Side-chain choices in an antibody against a Diaporthales thioesterase domain-containing protein

An arginine on a strand of the target stood where the two antibody chains met, with a heavy-chain leucine against it and a light-chain glutamate paired with its charge. Around it lay helices and loops bearing both nonpolar and charged side chains. The target was a thioesterase domain-containing protein from Diaporthales, possibly a single domain of it, and the binder was an antibody Fv.

Target sequence: MADQPSSPNAPISVYTHVSKVWATKITTSQPYSLLIPTIRLASATSDGRVTGRLVLEDQHVNSLGGIHGTTSAAVVDFSAGMAIVARSGGEKTGVSTDIHLSYVASARVGDEVEVECWVNRLGRNLAYTGVEIRKVAREGEGGKVLVTGSHTKFVA

Starting design: VH: QVQLQQSGPRLVRPSQTLSLTCAISGDSISSDFRTWSWIRQSPSRGLEWLGRTLYFDKTINDYAVSVKSRITVNPDTSRNQFTLQLNSVTPEDTALYYCARALGDIGNPLLIGFAYWGQGTLVTVSS VL: QSALTQPASVSGSPGQSITISCTGTSSDVGFLSALNWYQQHPDKAPKVLLYEVSKRPSGVSSRFSGSKSGNTASLTISGLQAEDQADYHCSSLGPRNRWVFGGGTKLTVL

Computed backbone of the complex, before any changes:
């Protein structure tokens, strides 16, 4: 059960802070709540690196049973905002100026995928992030890269 | 231990407002990663989620489409409780009403469902 | 009409295994990875048996197990006992994070 200390002298962890923004966006933003409401925060650090996890279901795949490019793009869109929040300590997730993705492999219904997003640079007006989606390693399988990319957001 | 205690009238006239209260002990309505819901049960419709209130740096309310024009769920942090107001009731609103807490994981507050329920209040809407 | 379809009733004898299905067939049905099962005895509030399809809360017997395939989730009760006689409800998150419930299944232990 998630229970947070209420000590006035203890700072909130980056993970807890990102978790609050994460929950707010999943709850209130229809594109995320419609397509990836089950995505979970796995880690967050103050240098602006976050990981999230999603188990693929029918809504996430194309007609051939592989992860849909739109699912990957939504995961990338969401996670960059969380990385920025982790780095800045604020609540603003910014507005995307560009997203570039290479779809290099696939995953199927029932697979778990992990997105990792990291801030390369956080300036006054722009945040530059990198992103990778990997299939979570299973018995005898390595963590295969599914998507690589970059994502720039306006944060002023 | 978390307990949810319901109170409110058992008989409401058609066109009036149904109001119920859920008092919380062993937890706080303003705690992160919890959602506080009203759910009703009738023989014809079974269990029906009506709406919720939750707090993530601000109060957020969400309501079922079937009642969204008539429902308000209000948190009261000073009394550690939350209320249901359902306006313009008809006999079709006759049901056993429950309050419930959905327990979330710190990484995703919406996945675990309703582990704690109030005792239930049977509300009859009739003239 | 419930967006999650359950059989109205199932029955079994003590010691047998039974399965209750929960099928989503429309865009108003939530993602089944957020699917929960509840047990409800007469005059009692529902009690969560399983969450996220197959996870058991502390205190729930291992005789209760869950799975899903396609748009159908299943609750399996092994070693059926008299106290398992109850109503069983599935629930999932629908669009915009609105919870939906199945119509319920009455389990009779013969």
């Amino acid at each position: 059960m998630a229970d947070q200390p209420s000590s006035p002298n203890a700072p909130i962890s980056v993970y807890t802070h990102v978790s609050k923004v994460w929950a707010t966006k999943i709850t209130t933003s229809q594109p995320y709540s419609l397509l990836i409401p089950t995505i979970r925060l796995a880690s967050a650090t103050s240098d602006g690196r976050v990981t999230g996890r999603l188990v693929l279901e029918d809504q996430h795949v194309n007609s051939l049973g592989g992860i849909h490019g739109t699912t990957s793009a939504a995961v990338v869109d969401f996670s960059a905002g969380m990385a920025i929040v982790a780095r800045s300590g604020g609540e603003k997730t910014g507005v995307s100026t560009d997203i570039h993705l290479s779809y290099v492999a696939s995953a199927r219904v029932g697979d778990e995928v992990e997105v990792e997003c990291w801030v390369n640079r956080l300036g006054r007006n722009l945040a530059y992030t990198g992103v990778e989606i990997r299939k979570v390693a299973r018995e005898g399988e390595g963590g295969k890269v599914l998507v690589t990319g970059s994502h720039t957001k306006f944060v002023a | 231990q978390v307990q949810l205690q319901q109170s409110g009238p058992r008989l409401v006239r058609p066109s009036q407002t149904l109001s119920l209260t859920c008092a919380i002990s062993g937890d706080s309505i303003s705690s992160d990663f919890r959602t506080w819901s009203w759910i009703r049960q009738s023989p014809s419709r079974g269990l029906e989620w009506l709406g919720r209130t939750l707090y993530f740096d601000k109060t957020i309310n969400d309501y079922a489409v079937s009642v969204k024009s008539r429902i308000t769920v209000n948190p009261d942090t000073s009394r550690n409780q939350f209320t249901l107001q359902l306006n313009s009731v008809t006999p079709e609103d006759t049901a056993l009403y429950y309050c419930a807490r959905a327990l979330g994981d710190i990484g995703n507050p919406l996945l675990i469902g309703f582990a704690y329920w109030g005792q239930g209040t049977l509300v009859t809407v009739s003239s | 009409q419930s967006a999650l379809t359950q059989p109205a009733s199932v029955s079994g004898s003590p010691g047998q295994s039974i399965t209750i299905s929960c099928t989503g067939t429309s865009s108003d049905v939530g993602f089944l990875s957020a699917l929960n099962w509840y047990q409800q005895h007469p005059d009692k509030a529902p009690k969560v048996l399983l969450y996220e399809v197959s996870k058991r809360p502390s205190g729930v017997s291992s005789r209760f197990s869950g799975s899903k395939s396609g748009n159908t989730a299943s609750l399996t009760i092994s070693g059926l006992q008299a106290e398992d006689q109850a109503d069983y409800h599935c629930s999932s998150l629908g669009p915009r994070n609105r919870w939906v419930f199945g119509g319920g299944t009455k389990l009779t232990v013969l």

All structures and binding effects here were computed rather than measured, and they may be mistaken. Binder residues carry the prefix H: or L: for the heavy or light chain, and target residues have none. Numbering is sequential along each chain. Every step was compared with the parent, meaning the best design up to that point.

The first step combined L:L32V and L:S33R, and predicted binding was much weaker. In the parent, both of these CDR-L1 residues hydrogen-bonded through their backbones to Glu57, on a target loop, and the hydroxyl of L:Ser33 bonded to it too. The variant could not be placed reliably on the target, so its contacts were unknown, and this step alone could not separate the two mutations.

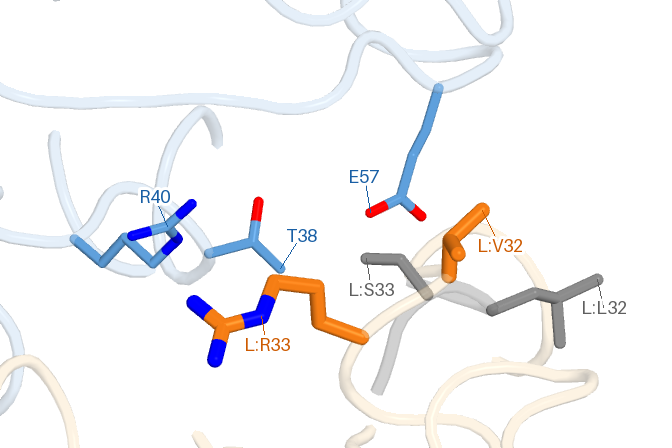
L:S33R and L:L32V beside Thr38, Arg40 and Glu57, with old side chains in gray, new ones in orange and target residues in blue. Dashes in these pictures mark polar contacts in a single prediction; the text follows the consensus of the predictions, so the two can differ.

With L:L32K alone, the design was predicted to bind far worse. The leucine's bond to Glu57 came from its backbone, which lysine also has, yet no dependable complex emerged. The contacts did not explain this loss, though the leucine may have helped to shape the loop.

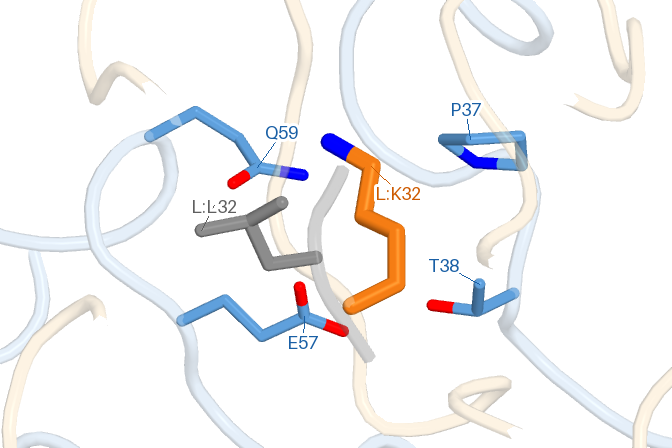
L:L32K with target Pro37, Thr38, Glu57 and Gln59.

L:S33N was expected to reduce affinity sharply. Asparagine can donate hydrogen bonds as serine does, but it is larger and holds its donor farther from the backbone. Its placement was uncertain, so it remained an inference that Glu57 called for the short reach of serine.

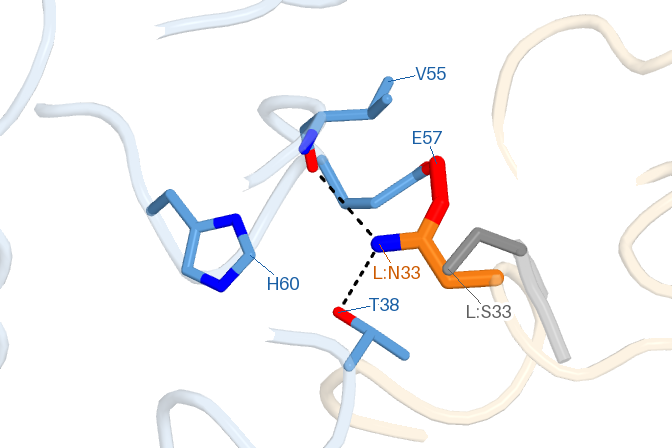
L:S33N with target Thr38, Val55, Glu57 and His60.

The next step, L:S33Y, made the antibody much less likely to bind, by the model. Tyrosine kept a hydroxyl but set it at the end of a bulky ring, probably too far out to reproduce the serine's bond to Glu57. No trustworthy binding arrangement was found.

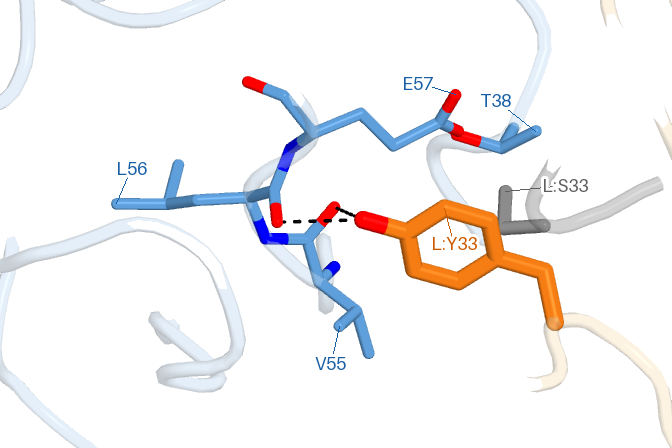
L:S33Y near target Thr38, Val55, Leu56 and Glu57.

H:D57G and L:P95R were made together, and predicted binding was weaker. H:Asp57 in CDR-H2 had been close to the like-charged Glu91, while L:Pro95 in CDR-L3 had only grazed Leu34. Removing a repulsion might have helped, but adding glycine and losing proline can each loosen a loop. Without a reliable structure or the single mutations, the loss could not be assigned to either.

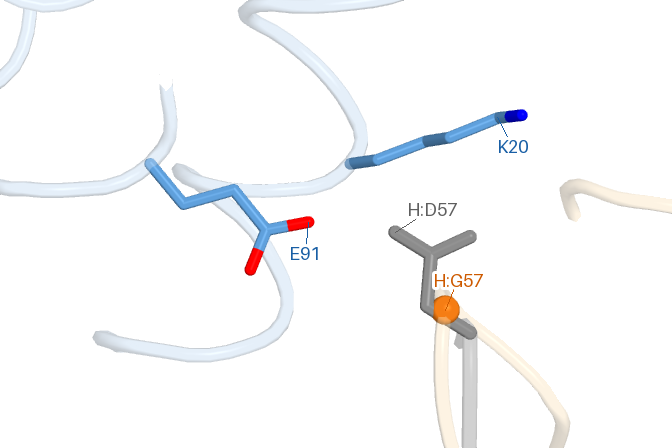
H:D57G with target Lys20 and Glu91.

L:S33R on its own was predicted to bind far worse, so it did not need the accompanying valine of the first step to do harm. Arginine might seem a natural partner for Glu57, but the variant found no well-defined position on the target. Opposite charge apparently could not replace the close fit of serine.

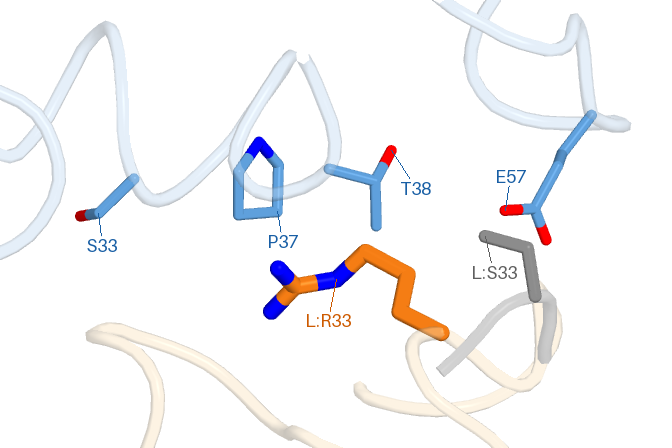
L:S33R laid onto the parent's pose, with target Ser33, Pro37, Thr38 and Glu57.

The pair L:F31Y and L:L32Y was expected to reduce affinity. The ring of L:Phe31 had rested against Leu35, Pro37, Thr38 and Gln59, beside the bond from L:Leu32 to Glu57. An added hydroxyl at the first position or added bulk at the second could have disturbed this patch, but the modelled complex was too uncertain to tell.

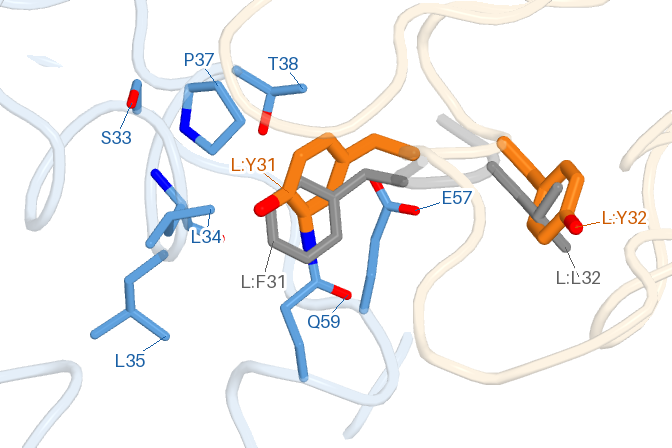
L:F31Y and L:L32Y among target residues including Leu35, Pro37, Thr38, Glu57 and Gln59.

When H:D57N was combined with L:S33K, predicted binding became much weaker. The first mutation removed the negative charge near Glu91, and the second took away the hydroxyl bonded to Glu57. The new contacts could not be established. Given the other replacements of L:Ser33, the lysine was the likelier cause, although it was not tested alone. The starting design remained the parent.

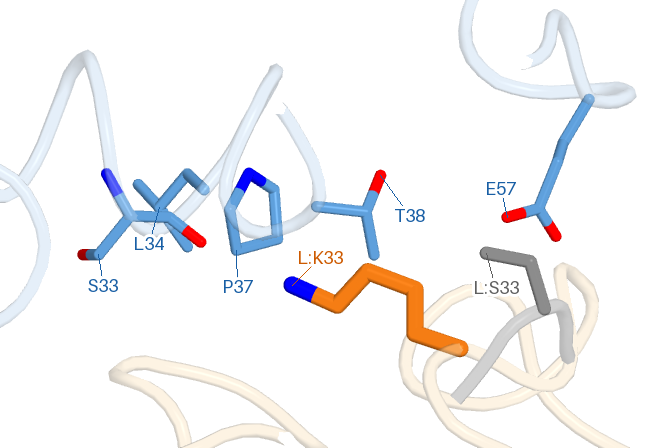
L:S33K laid onto the parent's pose, with target Ser33, Leu34, Pro37, Thr38 and Glu57.

With H:F56L, the design was predicted to bind far better, and it became the parent. Phenylalanine at this CDR-H2 position had touched Ala23, whereas leucine lay against both Ala23 and Lys20 on the target helix. Next door, H:Asp57 gained a salt bridge to Lys20, suggesting that the smaller side chain let the loop settle more favorably. Farther away, L:Asn71 gained a hydrogen bond to Asp58 and L:Arg96 reached Leu34, while H:Gly107 lost its backbone bond to Trp22.

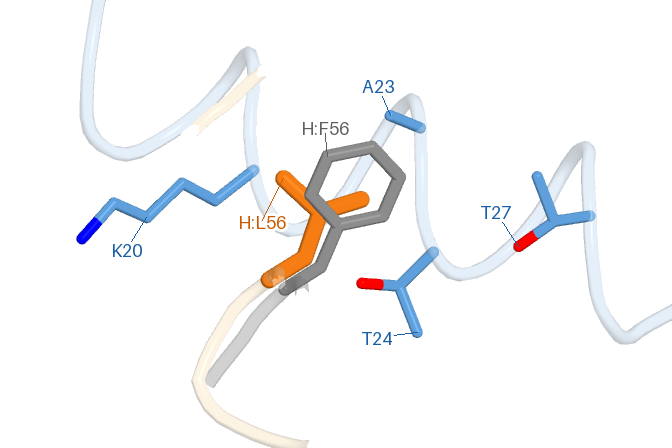
H:F56L with target Lys20, Ala23, Thr24 and Thr27.

L:R96F was expected to enhance affinity and was carried forward. Like the arginine, the phenylalanine in CDR-L3 lay against Gln30 and Leu34, and its backbone now hydrogen-bonded to the backbone of target Ser33. An uncharged ring plausibly suited the surface around Leu34 better than a flexible, charged chain. Contacts also appeared at the target's N-terminus, between H:Tyr116 and Asp3 and between L:Pro57 and Met1.

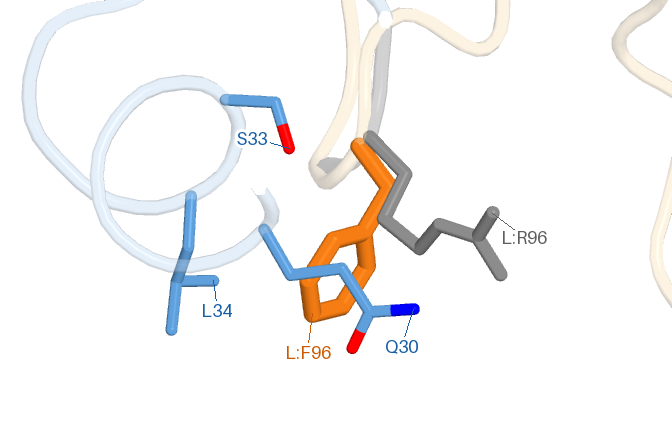
L:R96F with target Gln30, Ser33 and Leu34.

H:G104T and L:N97G together gave stronger predicted binding, and both passed into the parent. In CDR-H3, H:Gly104 had bonded backbone to backbone with Ala2, whereas the threonine's backbone bonded to Asp3 and to the backbone of Gln4. In CDR-L3, the hydrogen bond from L:Asn97 to the Ile26 backbone gave way to a glycine that only brushed target Ser33 and Pro37. Elsewhere, H:Gly107 regained its bond to Trp22, L:Ser33 met Val55, L:Phe96 leaned on target Ser33, and L:Pro57 left Met1. Threonine may have steadied its loop, or glycine may have made room, but neither could be credited separately.

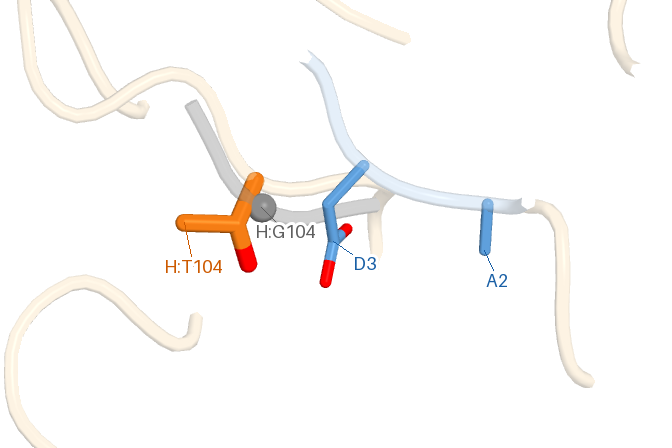
H:G104T with target Ala2 and Asp3.

H:G107Y left the design less likely to bind, by the model. The glycine's backbone had bonded to Trp22 and to the backbone of Leu41, on a strand. Tyrosine lay against Tyr15 but made neither bond, and packing was also lost between H:Phe33 and Thr16 and between CDR-H2 and Lys20. The absence of a side chain probably allowed CDR-H3 its close approach.

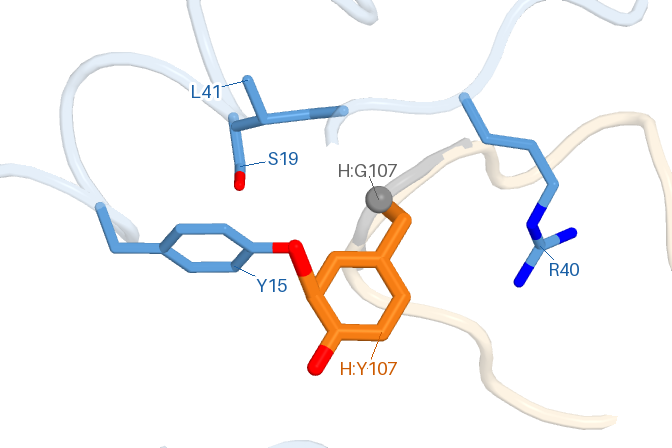
H:G107Y with target Tyr15, Ser19, Arg40 and Leu41.

After L:F31E, predicted binding was weaker. In this parent the phenylalanine spread across Leu35, Pro37, Thr38, Glu57, Gln59 and His60. Glutamate hydrogen-bonded to Thr38 and Gln59 but kept its packing only against Thr38, and the backbone bonds from L:Gly30 to Gln59 and from L:Leu32 to Glu57 disappeared. The new polar bonds seemed a poor exchange for the ring, and a negative charge near Glu57 may have added to the cost.

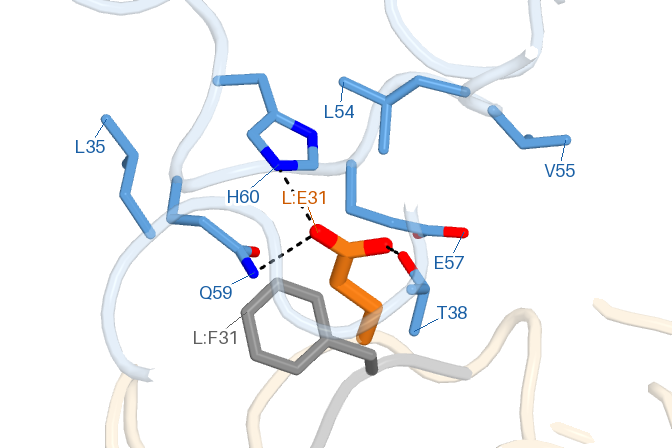
L:F31E among target residues including Leu35, Thr38, Glu57, Gln59 and His60.

H:F33D was expected to reduce affinity greatly. This CDR-H1 phenylalanine had covered Thr16, Ser19 and Lys20 along the helix, while aspartate made no lasting contact, even with a lysine nearby. H:Leu56 shifted from Lys20 to Thr24, and H:Asp57 lost both its packing and its salt bridge with Lys20. The ring therefore appeared to support its neighbors' contacts as well as its own.

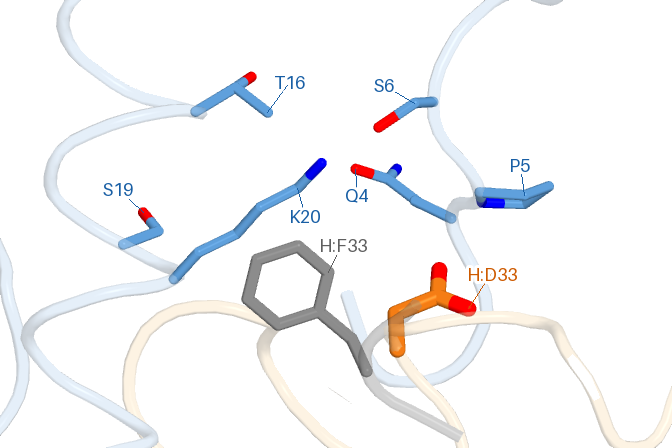
H:F33D with target Gln4, Pro5, Ser6, Thr16, Ser19 and Lys20.

L:F96H left predicted binding about the same, and the parent was kept. Histidine preserved the packing against Gln30, Ser33 and Leu34 of the target, along with the backbone bond, and added a side-chain hydrogen bond to that serine. L:Ser33 gained packing against Glu57, while H:Gly107 lost its bond to Trp22. Either flat ring seemed to serve here, and the extra hydrogen bond brought no clear net gain.

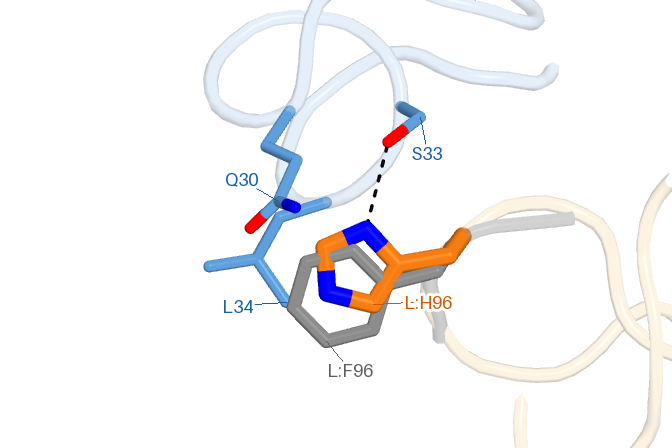
L:F96H with target Gln30, Ser33 and Leu34.

The best design overall carried H:F56L, H:G104T, L:R96F and L:N97G. It was predicted to bind far better than the starting design, and its interface was modelled with confidence.

Final design: VH: QVQLQQSGPRLVRPSQTLSLTCAISGDSISSDFRTWSWIRQSPSRGLEWLGRTLYLDKTINDYAVSVKSRITVNPDTSRNQFTLQLNSVTPEDTALYYCARALTDIGNPLLIGFAYWGQGTLVTVSS VL: QSALTQPASVSGSPGQSITISCTGTSSDVGFLSALNWYQQHPDKAPKVLLYEVSKRPSGVSSRFSGSKSGNTASLTISGLQAEDQADYHCSSLGPFGRWVFGGGTKLTVL

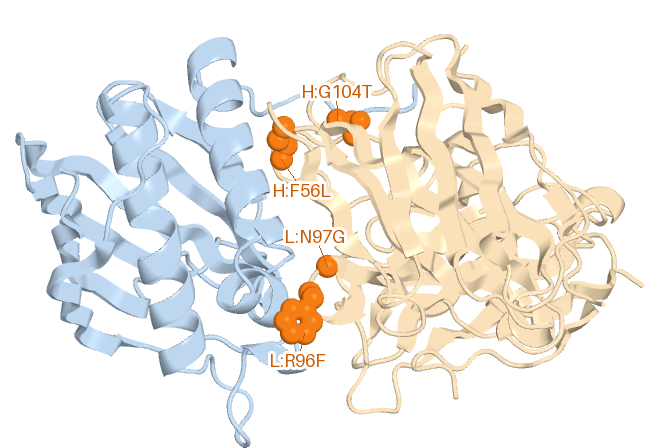
The whole final complex, with the target in pale blue, the binder in pale orange and the side chains that differ from the start as orange spheres.

Along the target helix, the predictions favored an aromatic ring at H:33 and leucine over phenylalanine at H:56, with H:Asp32 and H:Asp57 pairing with Lys20. In CDR-H3 they favored glycine at H:107, whose backbone reached Trp22 and Leu41, and threonine at H:104 when accompanied by glycine at L:97. The strand arginine, Arg40, formed salt bridges with H:Asp105 and L:Glu52 and lay against H:Leu111, although none of these positions was varied.

On the light chain, the predictions favored phenylalanine at L:31, leucine at L:32 and a small serine at L:33 around Glu57, with either phenylalanine or histidine at L:96. They argued against larger residues at L:33, lysine at L:32, a bulky ring at H:107, and acids in place of the phenylalanines at H:33 and L:31. At the positions tested, a close fit and intact backbone hydrogen bonds appeared to do more for predicted binding than an added charge.